Recognition of a DUF1450 protein by an antibody Fv

A lone tryptophan near the end of the chain marks this site on a DUF1450 domain-containing protein from Bacillales. The structures and binding effects described here all come from computation, and none from experiment.

Target: MSLGLVVVEVCTRNSIATLPLEDLEDEFPEVAVMRTDCLTMCNMCRAVPYVMVGNKRVYAKTMDQCLELAKEAIAEEIKAFWEA

Starting Fv: VH: QVQLVQSGAEVKKPGSSVKVSCKASGGIVRRLPVSWVRQAPGQGLEWMGWIRSTIDLTNYAQKFQGRVIITADESSNTAYMELNSLKSEDTAVYYCAKLMLIGARGRGRTIRLAIDIWGQGTMVTVSS VL: DIVLTQTPLSLPVSLGDQASISCRSSQSLVDSNGDNYLHWYLQKPGQSPKLLIYKASNRYSGVPDRFSGSGSGTDFTLKISRVEAEDLGVYFCSQSYHKKTLTFGAGTKLELK

The two are predicted to dock like this:
Amino acid sequence: MSLGLVVVEVCTRNSIATLPLEDLEDEFPEVAVMRTDCLTMCNMCRAVPYVMVGNKRVYAKTMDQCLELAKEAIAEEIKAFWEA
Amino acid sequence: QVQLVQSGAEVKKPGSSVKVSCKASGGIVRRLPVSWVRQAPGQGLEWMGWIRSTIDLTNYAQKFQGRVIITADESSNTAYMELNSLKSEDTAVYYCAKLMLIGARGRGRTIRLAIDIWGQGTMVTVSS
Amino acid sequence: DIVLTQTPLSLPVSLGDQASISCRSSQSLVDSNGDNYLHWYLQKPGQSPKLLIYKASNRYSGVPDRFSGSGSGTDFTLKISRVEAEDLGVYFCSQSYHKKTLTFGAGTKLELK
């Protein structure tokens, strides 16, 4: 079981939730994907694909772009934790 | 399950270098935190360093800083440990090992590690 | 650096005996969440070490329940309720409280009388 240092939070109402985001846990053992009904981002929930990576909001026009930006944010967070 | 298979035994002269390979199966080396540990004959275990290659980060034990180089090659799915300026006291079995993240789940946690999977070991003998 | 002191260094047993191995740390290994970063390994003759117990008391996958770990802070114990032939070898404790300085105890050889 992978134990996450970096939490990726996914609004279940957002379009990005249709992707198999748990695959991020295989690619990044440091990650835990958490799905929730409300991330208190109601204005974004209907407008654009988005996730939270730690406390960082990650969003883009398309789900694929959002996922790639999420991976970049994940790598940045992981590096900070490993270096500390 | 991940398995780690190491290169064969080596006999080296003092002052030379050795490079031990560690090929992964059932896992991707780039995605695994990999550690190196050695064990001199009849002695305990001595940690040498680790690599987290996805973020291009290495960390070496102070004793080996400047003599050890730990790398990973994604195309061959293999990690390497190179130890330079060999001395007779470097005679040991060298292990590669996978690090498991063992911290509590949640935000803001410090990275905590334990070795869970070990390679079979590579005997390196340094003699004149 | 964190020094781990194991006792005894050699533990002669008969099959079926209970065995108890101690590991003492020069510094506390417990974090603010109450987790202890002390681990136990078994190295059977001619083999690489294998993980038995992580975070003081958690059995690794496939480890029989006759193995149990306990302790907190600086004092830790590994117990084997009924020693079997496959349990013989050298037991090491290890700490990973700091990710940049992993250390090991000197080992305890569990051997037949």

Numbering runs sequentially along each chain. The tryptophan, target W82, lies in a helix with I78, K79 and F81, near the E27–E30 stretch and the N-terminal segment around L5. Each step is compared with the reference, the best design so far.

Step 1. Heavy-chain G106E places an acid in CDR-H3, where the glycine grazes target G4 and L5. Against the reference, predicted binding is judged about equivalent. The glutamate finds no lasting partner, though heavy-chain A104 now meets target L5. A side chain that stays off the target seems tolerable here, and the reference stands.

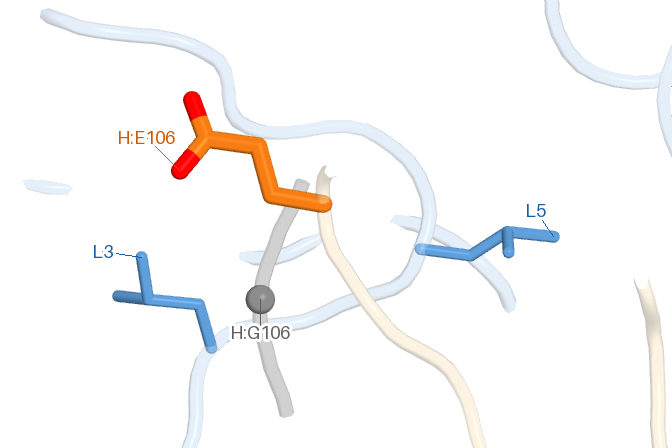
Heavy-chain G106E near target L3 and L5, with the old binder laid onto the new pose, the old side chain gray, the new one orange and target residues blue. Dashes in these pictures mark polar contacts in a single prediction; the text follows the consensus of the predictions, so the two can differ.

Step 2. Heavy-chain R52P+I111L alters two contact residues. R52, in CDR-H2, forms a salt bridge with target E30 and lies against W82, while I111, in CDR-H3, touches target L5, F81 and W82. Predicted affinity probably sinks far below the reference, and no reliable pose emerges. Losing the salt bridge or constraining the backbone with proline could be responsible, but this pair cannot apportion blame.

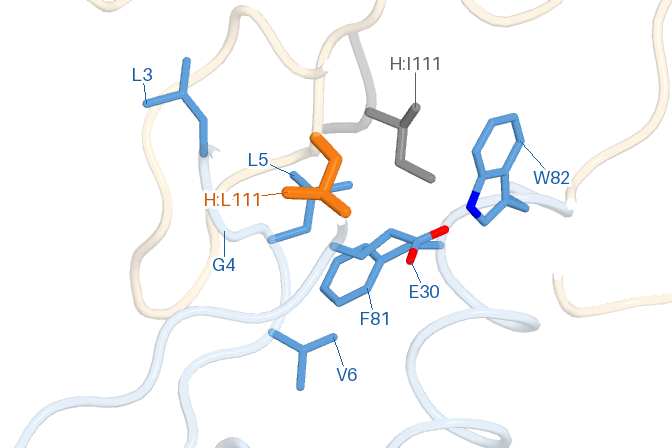
Heavy-chain I111L among target L5, F81 and W82, with the variant laid onto the earlier pose.

Step 3. Heavy-chain R52G + light-chain K99V removes the same arginine along with a CDR-L3 lysine that rests on target W82 and hydrogen-bonds to the A84 backbone. Calculations indicate that the pair strongly disfavors complex formation. The Fv again cannot be placed with confidence, perhaps because two supports for the tryptophan vanish together.

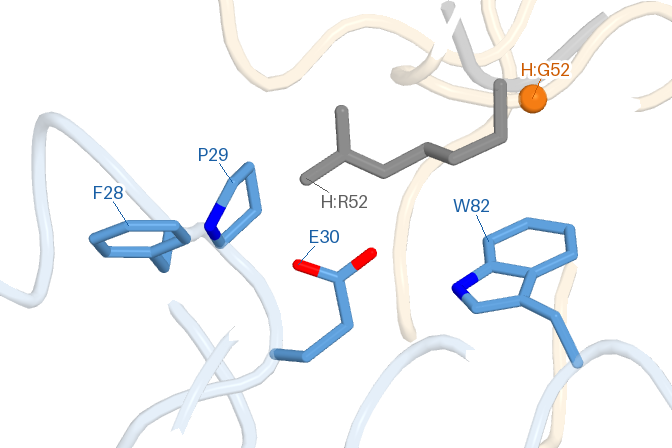
Heavy-chain R52G near target E30 and W82, with the variant laid onto the earlier pose.

Step 4. Heavy-chain I55F enlarges a CDR-H2 residue that sits against target I78, K79 and W82. In the model, the variant looks like a wash. The ring keeps I78 and reaches F28 and A75, but gives up K79 and W82. One hydrophobic patch is apparently traded for another, and isoleucine stays.

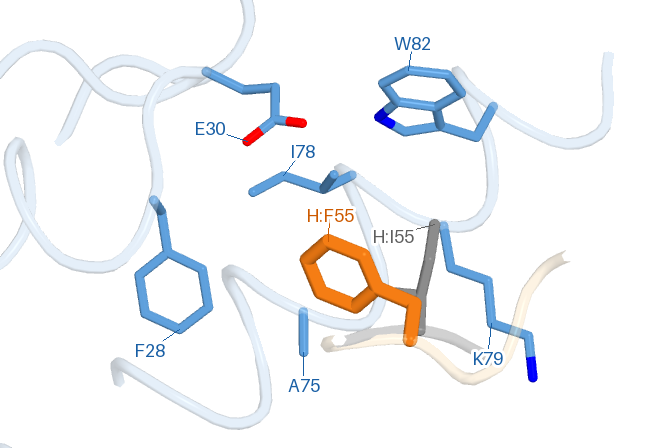
Heavy-chain I55F among target F28, A75, I78, K79 and W82.

Step 5. Heavy-chain G108D replaces a CDR-H3 glycine that has no persistent contact with the target. The modelled interface is plausibly more stable, and the variant becomes the reference. The aspartate makes no lasting contact either, but neighboring heavy-chain R109 gains a hydrogen bond to the target L5 backbone. The benefit may be indirect, through the shape of this arginine-rich loop.

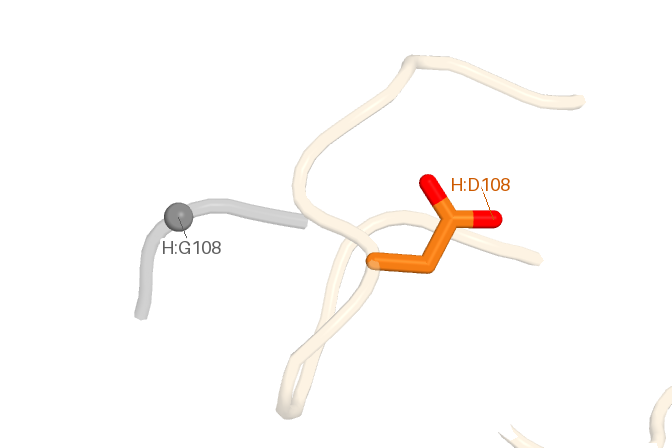
Heavy-chain G108D, with the old binder laid onto the new pose and no target residue close enough to draw.

Step 6. Heavy-chain R105Y changes a CDR-H3 arginine that touches target S2. Its predicted binding is judged on a par with the reference. The tyrosine lies along target L3, G4 and L5 and hydrogen-bonds to the G4 backbone. Extra contact with this possibly mobile terminus seems to earn little, and the replacement is not kept.

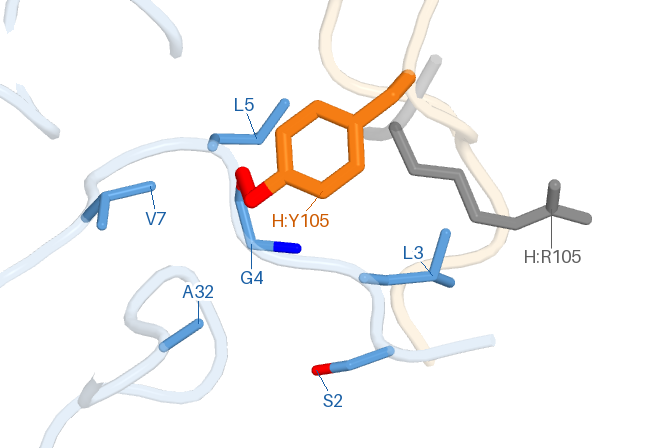
Heavy-chain R105Y beside target S2, L3, G4 and L5.

Step 7. Heavy-chain I111L, now alone, shifts the branch point of the side chain touching target L5, F81 and W82. Computed affinity probably rises above the reference, and the replacement is carried forward. Leucine keeps the same partners, while light-chain K99 loses a hydrogen bond to the target W82 backbone. The contacts do not explain the gain, which may reflect a closer fit. The result points to R52P as the likelier culprit in step 2.

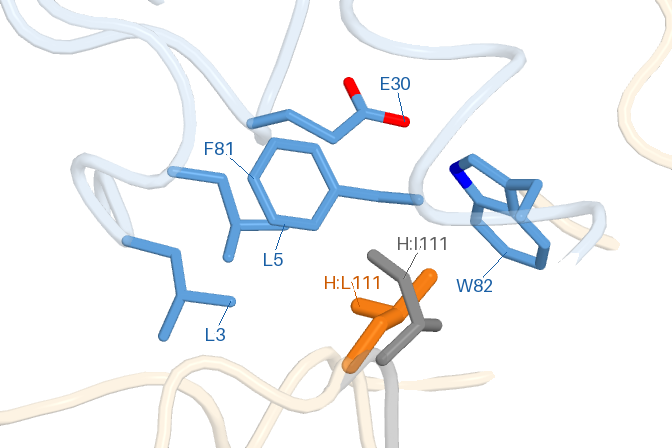
Heavy-chain I111L against target L5, F81 and W82.

Step 8. Heavy-chain P33R+R52I changes a CDR-H1 proline resting on target W82 and the arginine that touches W82 and pairs with E30. The calculations indicate that the pair favors complex formation, and it becomes the reference. R33 takes over the E30 salt bridge and touches P29, while I52 covers W82. Heavy-chain W50 and I55 leave the tryptophan, L101 joins it, and the D56 backbone gains a hydrogen bond to target K79. Dividing the charged and hydrophobic roles may suit the site, although neither replacement can be credited alone.

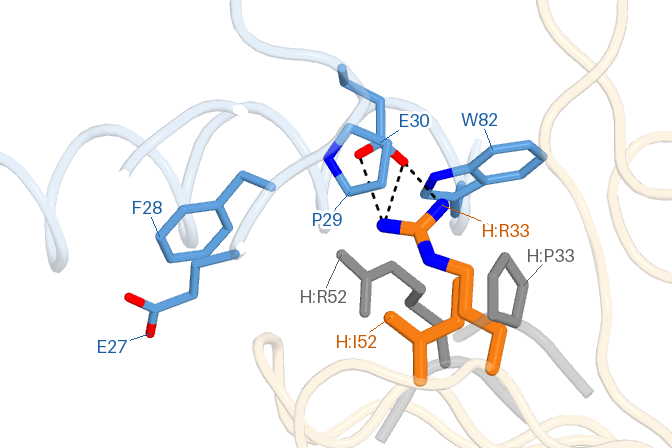
Heavy-chain P33R+R52I near target P29, E30 and W82.

Step 9. Heavy-chain G106Y puts an aromatic ring on a glycine that now has no regular contact with the target. The prediction looks like a step backward, so glycine stays. The tyrosine does reach target L5, but bulk pressed against this segment may strain the loop, a cost the noncontacting glutamate of step 1 could have escaped.

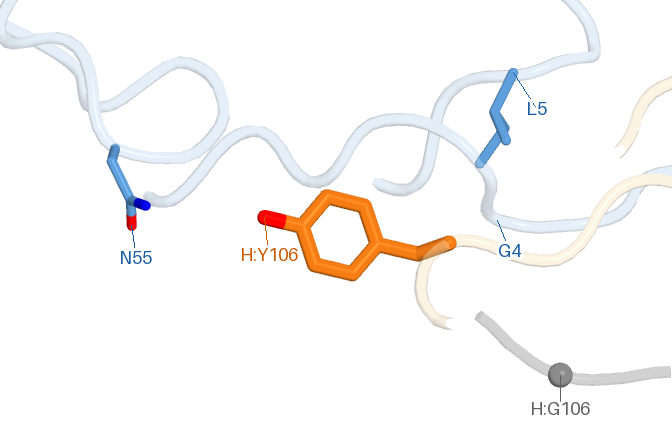
Heavy-chain G106Y near target G4 and L5, with the old binder laid onto the new pose.

Step 10. Heavy-chain R109D reverses the charge of a CDR-H3 residue that now only brushes target L3 and G4. The predicted interface is plausibly as stable as before. The aspartate just skims target F81, suggesting that charge matters little at this peripheral position. The reference is unchanged.

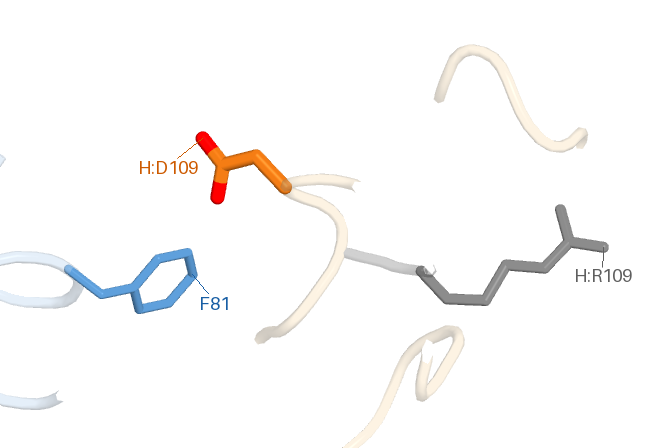
Heavy-chain R109D near target F81, with the old binder laid onto the new pose.

Step 11. Light-chain K99D replaces a lysine that lies across target F81 and W82 and hydrogen-bonds to the F81 backbone. Modelled binding is judged far worse than the reference. The aspartate loses hold of the target, and the heavy-chain D56 bond to target K79 disappears. A short acid probably can neither cover the rings nor complement the exposed carbonyls at the end of a helix.

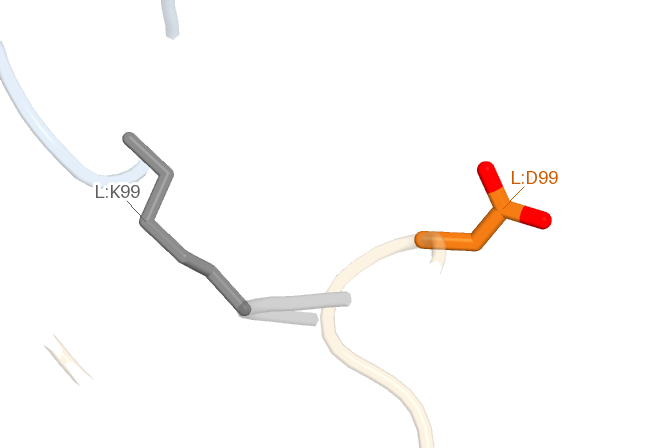
Light-chain K99D, with the old binder laid onto the new pose and no target residue close enough to draw.

Step 12. Light-chain K99R keeps the positive charge beside target F81 and W82. Predicted affinity probably falls below the reference. Arginine reproduces the lysine's contacts, yet the heavy-chain D56 bond is again lost. Reach and charge may explain the smaller penalty than with aspartate, while the broader tip may fit less well than lysine, which is retained.

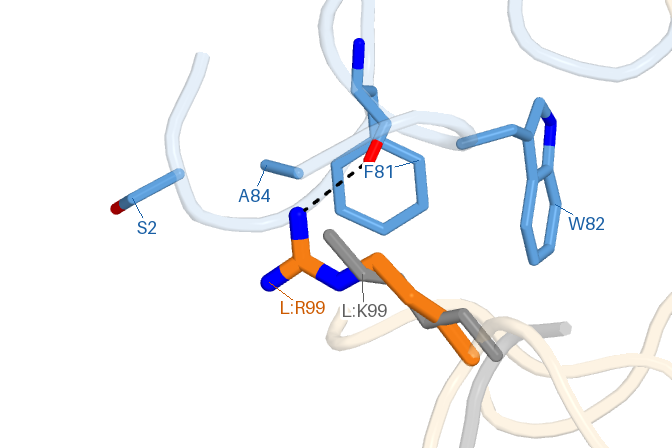
Light-chain K99R beside target F81, W82 and A84.

Step 13. Heavy-chain L111I restores the original residue where leucine now touches target E30, F81 and W82. According to the calculations, the reversal disfavors complex formation. Isoleucine exchanges E30 for L5, and the heavy-chain D56 bond goes. Leucine is thus preferred in two backgrounds, plausibly for its shape, and remains.

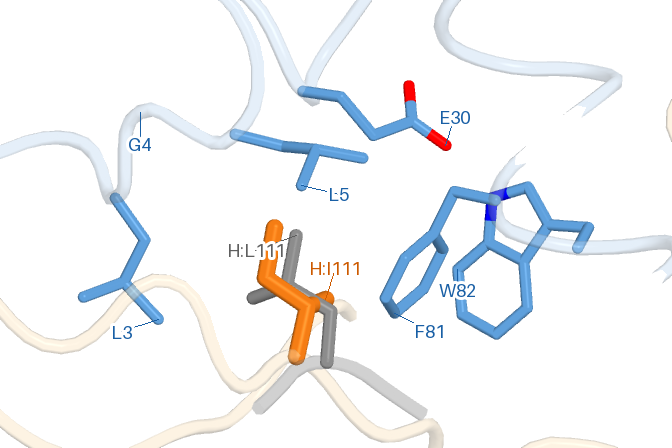
Heavy-chain L111I among target L5, E30, F81 and W82.

Step 14. Heavy-chain I55M replaces an isoleucine now nestled among target F28, A75, I78 and K79. The model makes this look like a large step backward. Methionine keeps all four partners, but its heavy-chain neighbors suffer: T54 leaves target F28, L57 leaves W82, and D56 loses its bond. A flexible chain may brace CDR-H2 less well than isoleucine or the ring tolerated earlier.

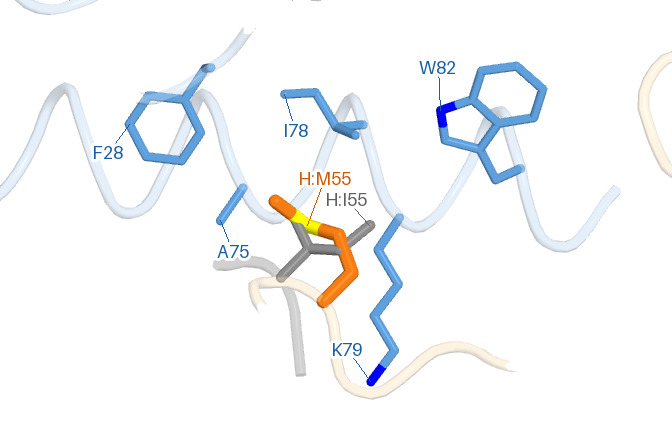
Heavy-chain I55M among target F28, A75, I78 and K79.

Step 15. Heavy-chain R112L changes a CDR-H3 arginine in only glancing contact with target F81 and W82. The computed interface is plausibly much less stable. Leucine makes no persistent contact, heavy-chain L101 loses target E30 and W82, and the D56 bond breaks. The arginine's own contacts hardly explain so large an effect, so it may help organize the loop.

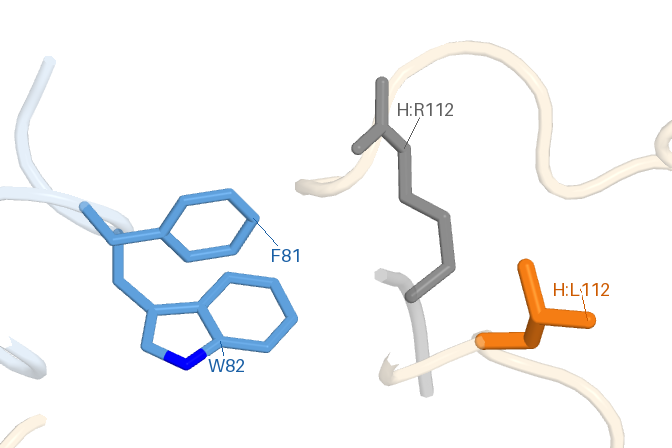
Heavy-chain R112L near target F81 and W82.

Step 16. Heavy-chain G106I puts a branched side chain on the glycine that sits clear of the target. Against the reference, predicted binding is judged much worse. Isoleucine reaches target G4, L5 and V7, but heavy-chain L57 loses target E83, L101 loses W82, and the D56 bond is gone. As with tyrosine, contact at the edge may draw the Fv out of its preferred position.

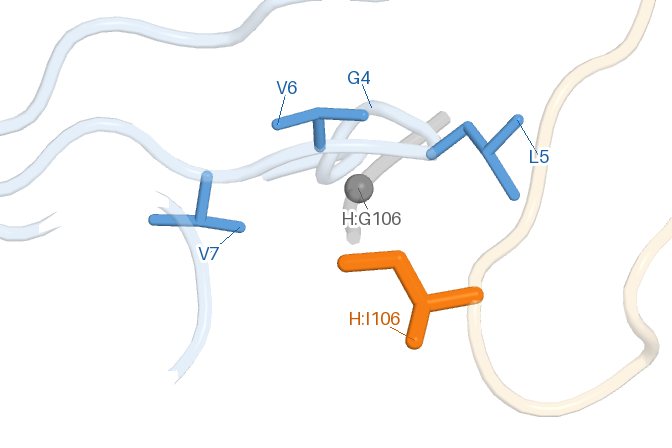
Heavy-chain G106I beside target G4, L5 and V7, with the old binder laid onto the new pose.

Step 17. Heavy-chain L113G strips away a CDR-H3 side chain that rests on target W82. Expected affinity probably drops far below the reference. Glycine offers no contact, and heavy-chain L101 also leaves the tryptophan, although W50 returns to it. The leucine likely forms one wall of the hollow that holds the ring.

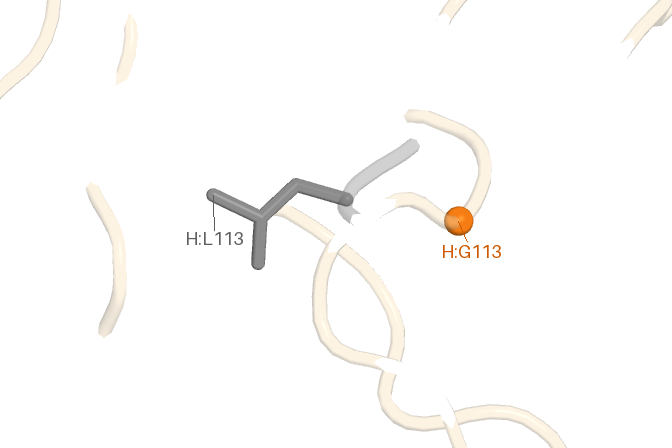
Heavy-chain L113G, with the old binder laid onto the new pose and no target residue close enough to draw.

Step 18. Heavy-chain L57G removes a CDR-H2 side chain spanning target K79, W82 and E83. The calculations indicate that this strongly disfavors complex formation, and they yield no trustworthy pose. Lost cover for the helix and a looser loop could both contribute.

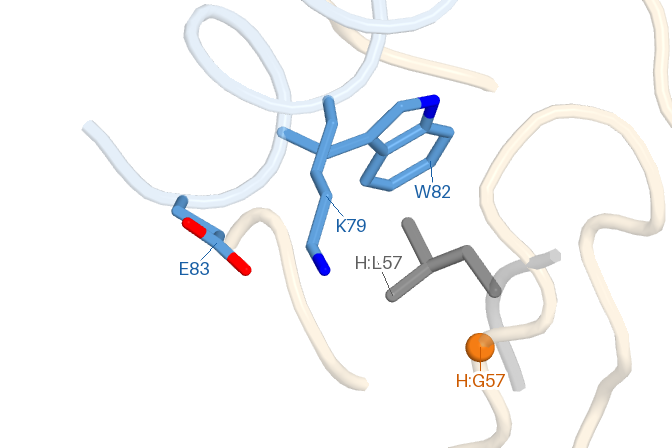
Heavy-chain L57G near target K79, W82 and E83.

The best design is the reference from step 8, carrying heavy-chain P33R+R52I+G108D+I111L. It is predicted to bind far better than the starting Fv, with moderate confidence in the modelled interface.

Final Fv: VH: QVQLVQSGAEVKKPGSSVKVSCKASGGIVRRLRVSWVRQAPGQGLEWMGWIISTIDLTNYAQKFQGRVIITADESSNTAYMELNSLKSEDTAVYYCAKLMLIGARGRDRTLRLAIDIWGQGTMVTVSS VL: DIVLTQTPLSLPVSLGDQASISCRSSQSLVDSNGDNYLHWYLQKPGQSPKLLIYKASNRYSGVPDRFSGSGSGTDFTLKISRVEAEDLGVYFCSQSYHKKTLTFGAGTKLELK

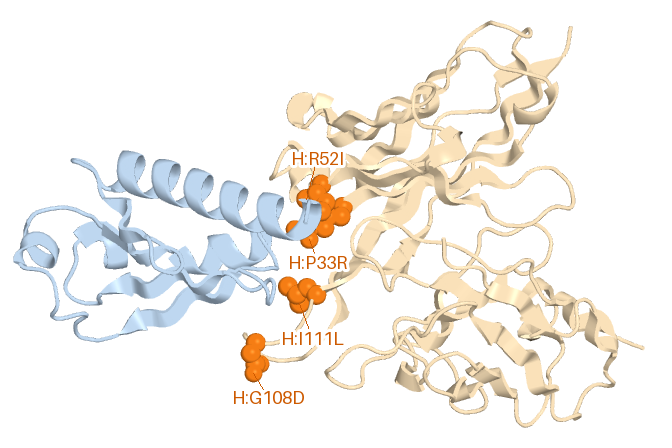
The final complex, with the target pale blue, the binder pale orange and the side chains that differ from the start as orange spheres.

The predictions favor enclosing target W82 in aliphatic side chains: heavy-chain I52, L57, L101, L111 and L113, with leucine preferred to isoleucine at 111. Heavy-chain I55 fills the patch formed by target F28, A75, I78 and K79. Target E27 and E30 are met by positive charges, heavy-chain R30 and R33, while light-chain K99 and K100 bond to the backbone at the helix end. Within CDR-H3, the models favor aspartate at 108 and arginine at 112 despite little direct contact.

They disfavor cutting heavy-chain L57 or L113 down to glycine, placing methionine at heavy-chain 55 or bulky hydrophobic residues at 106, and exchanging light-chain K99 for an acid or even arginine. Added contact with the target's N-terminal segment is no dependable route to better predicted binding, and matters less than preserving the fit around the tryptophan.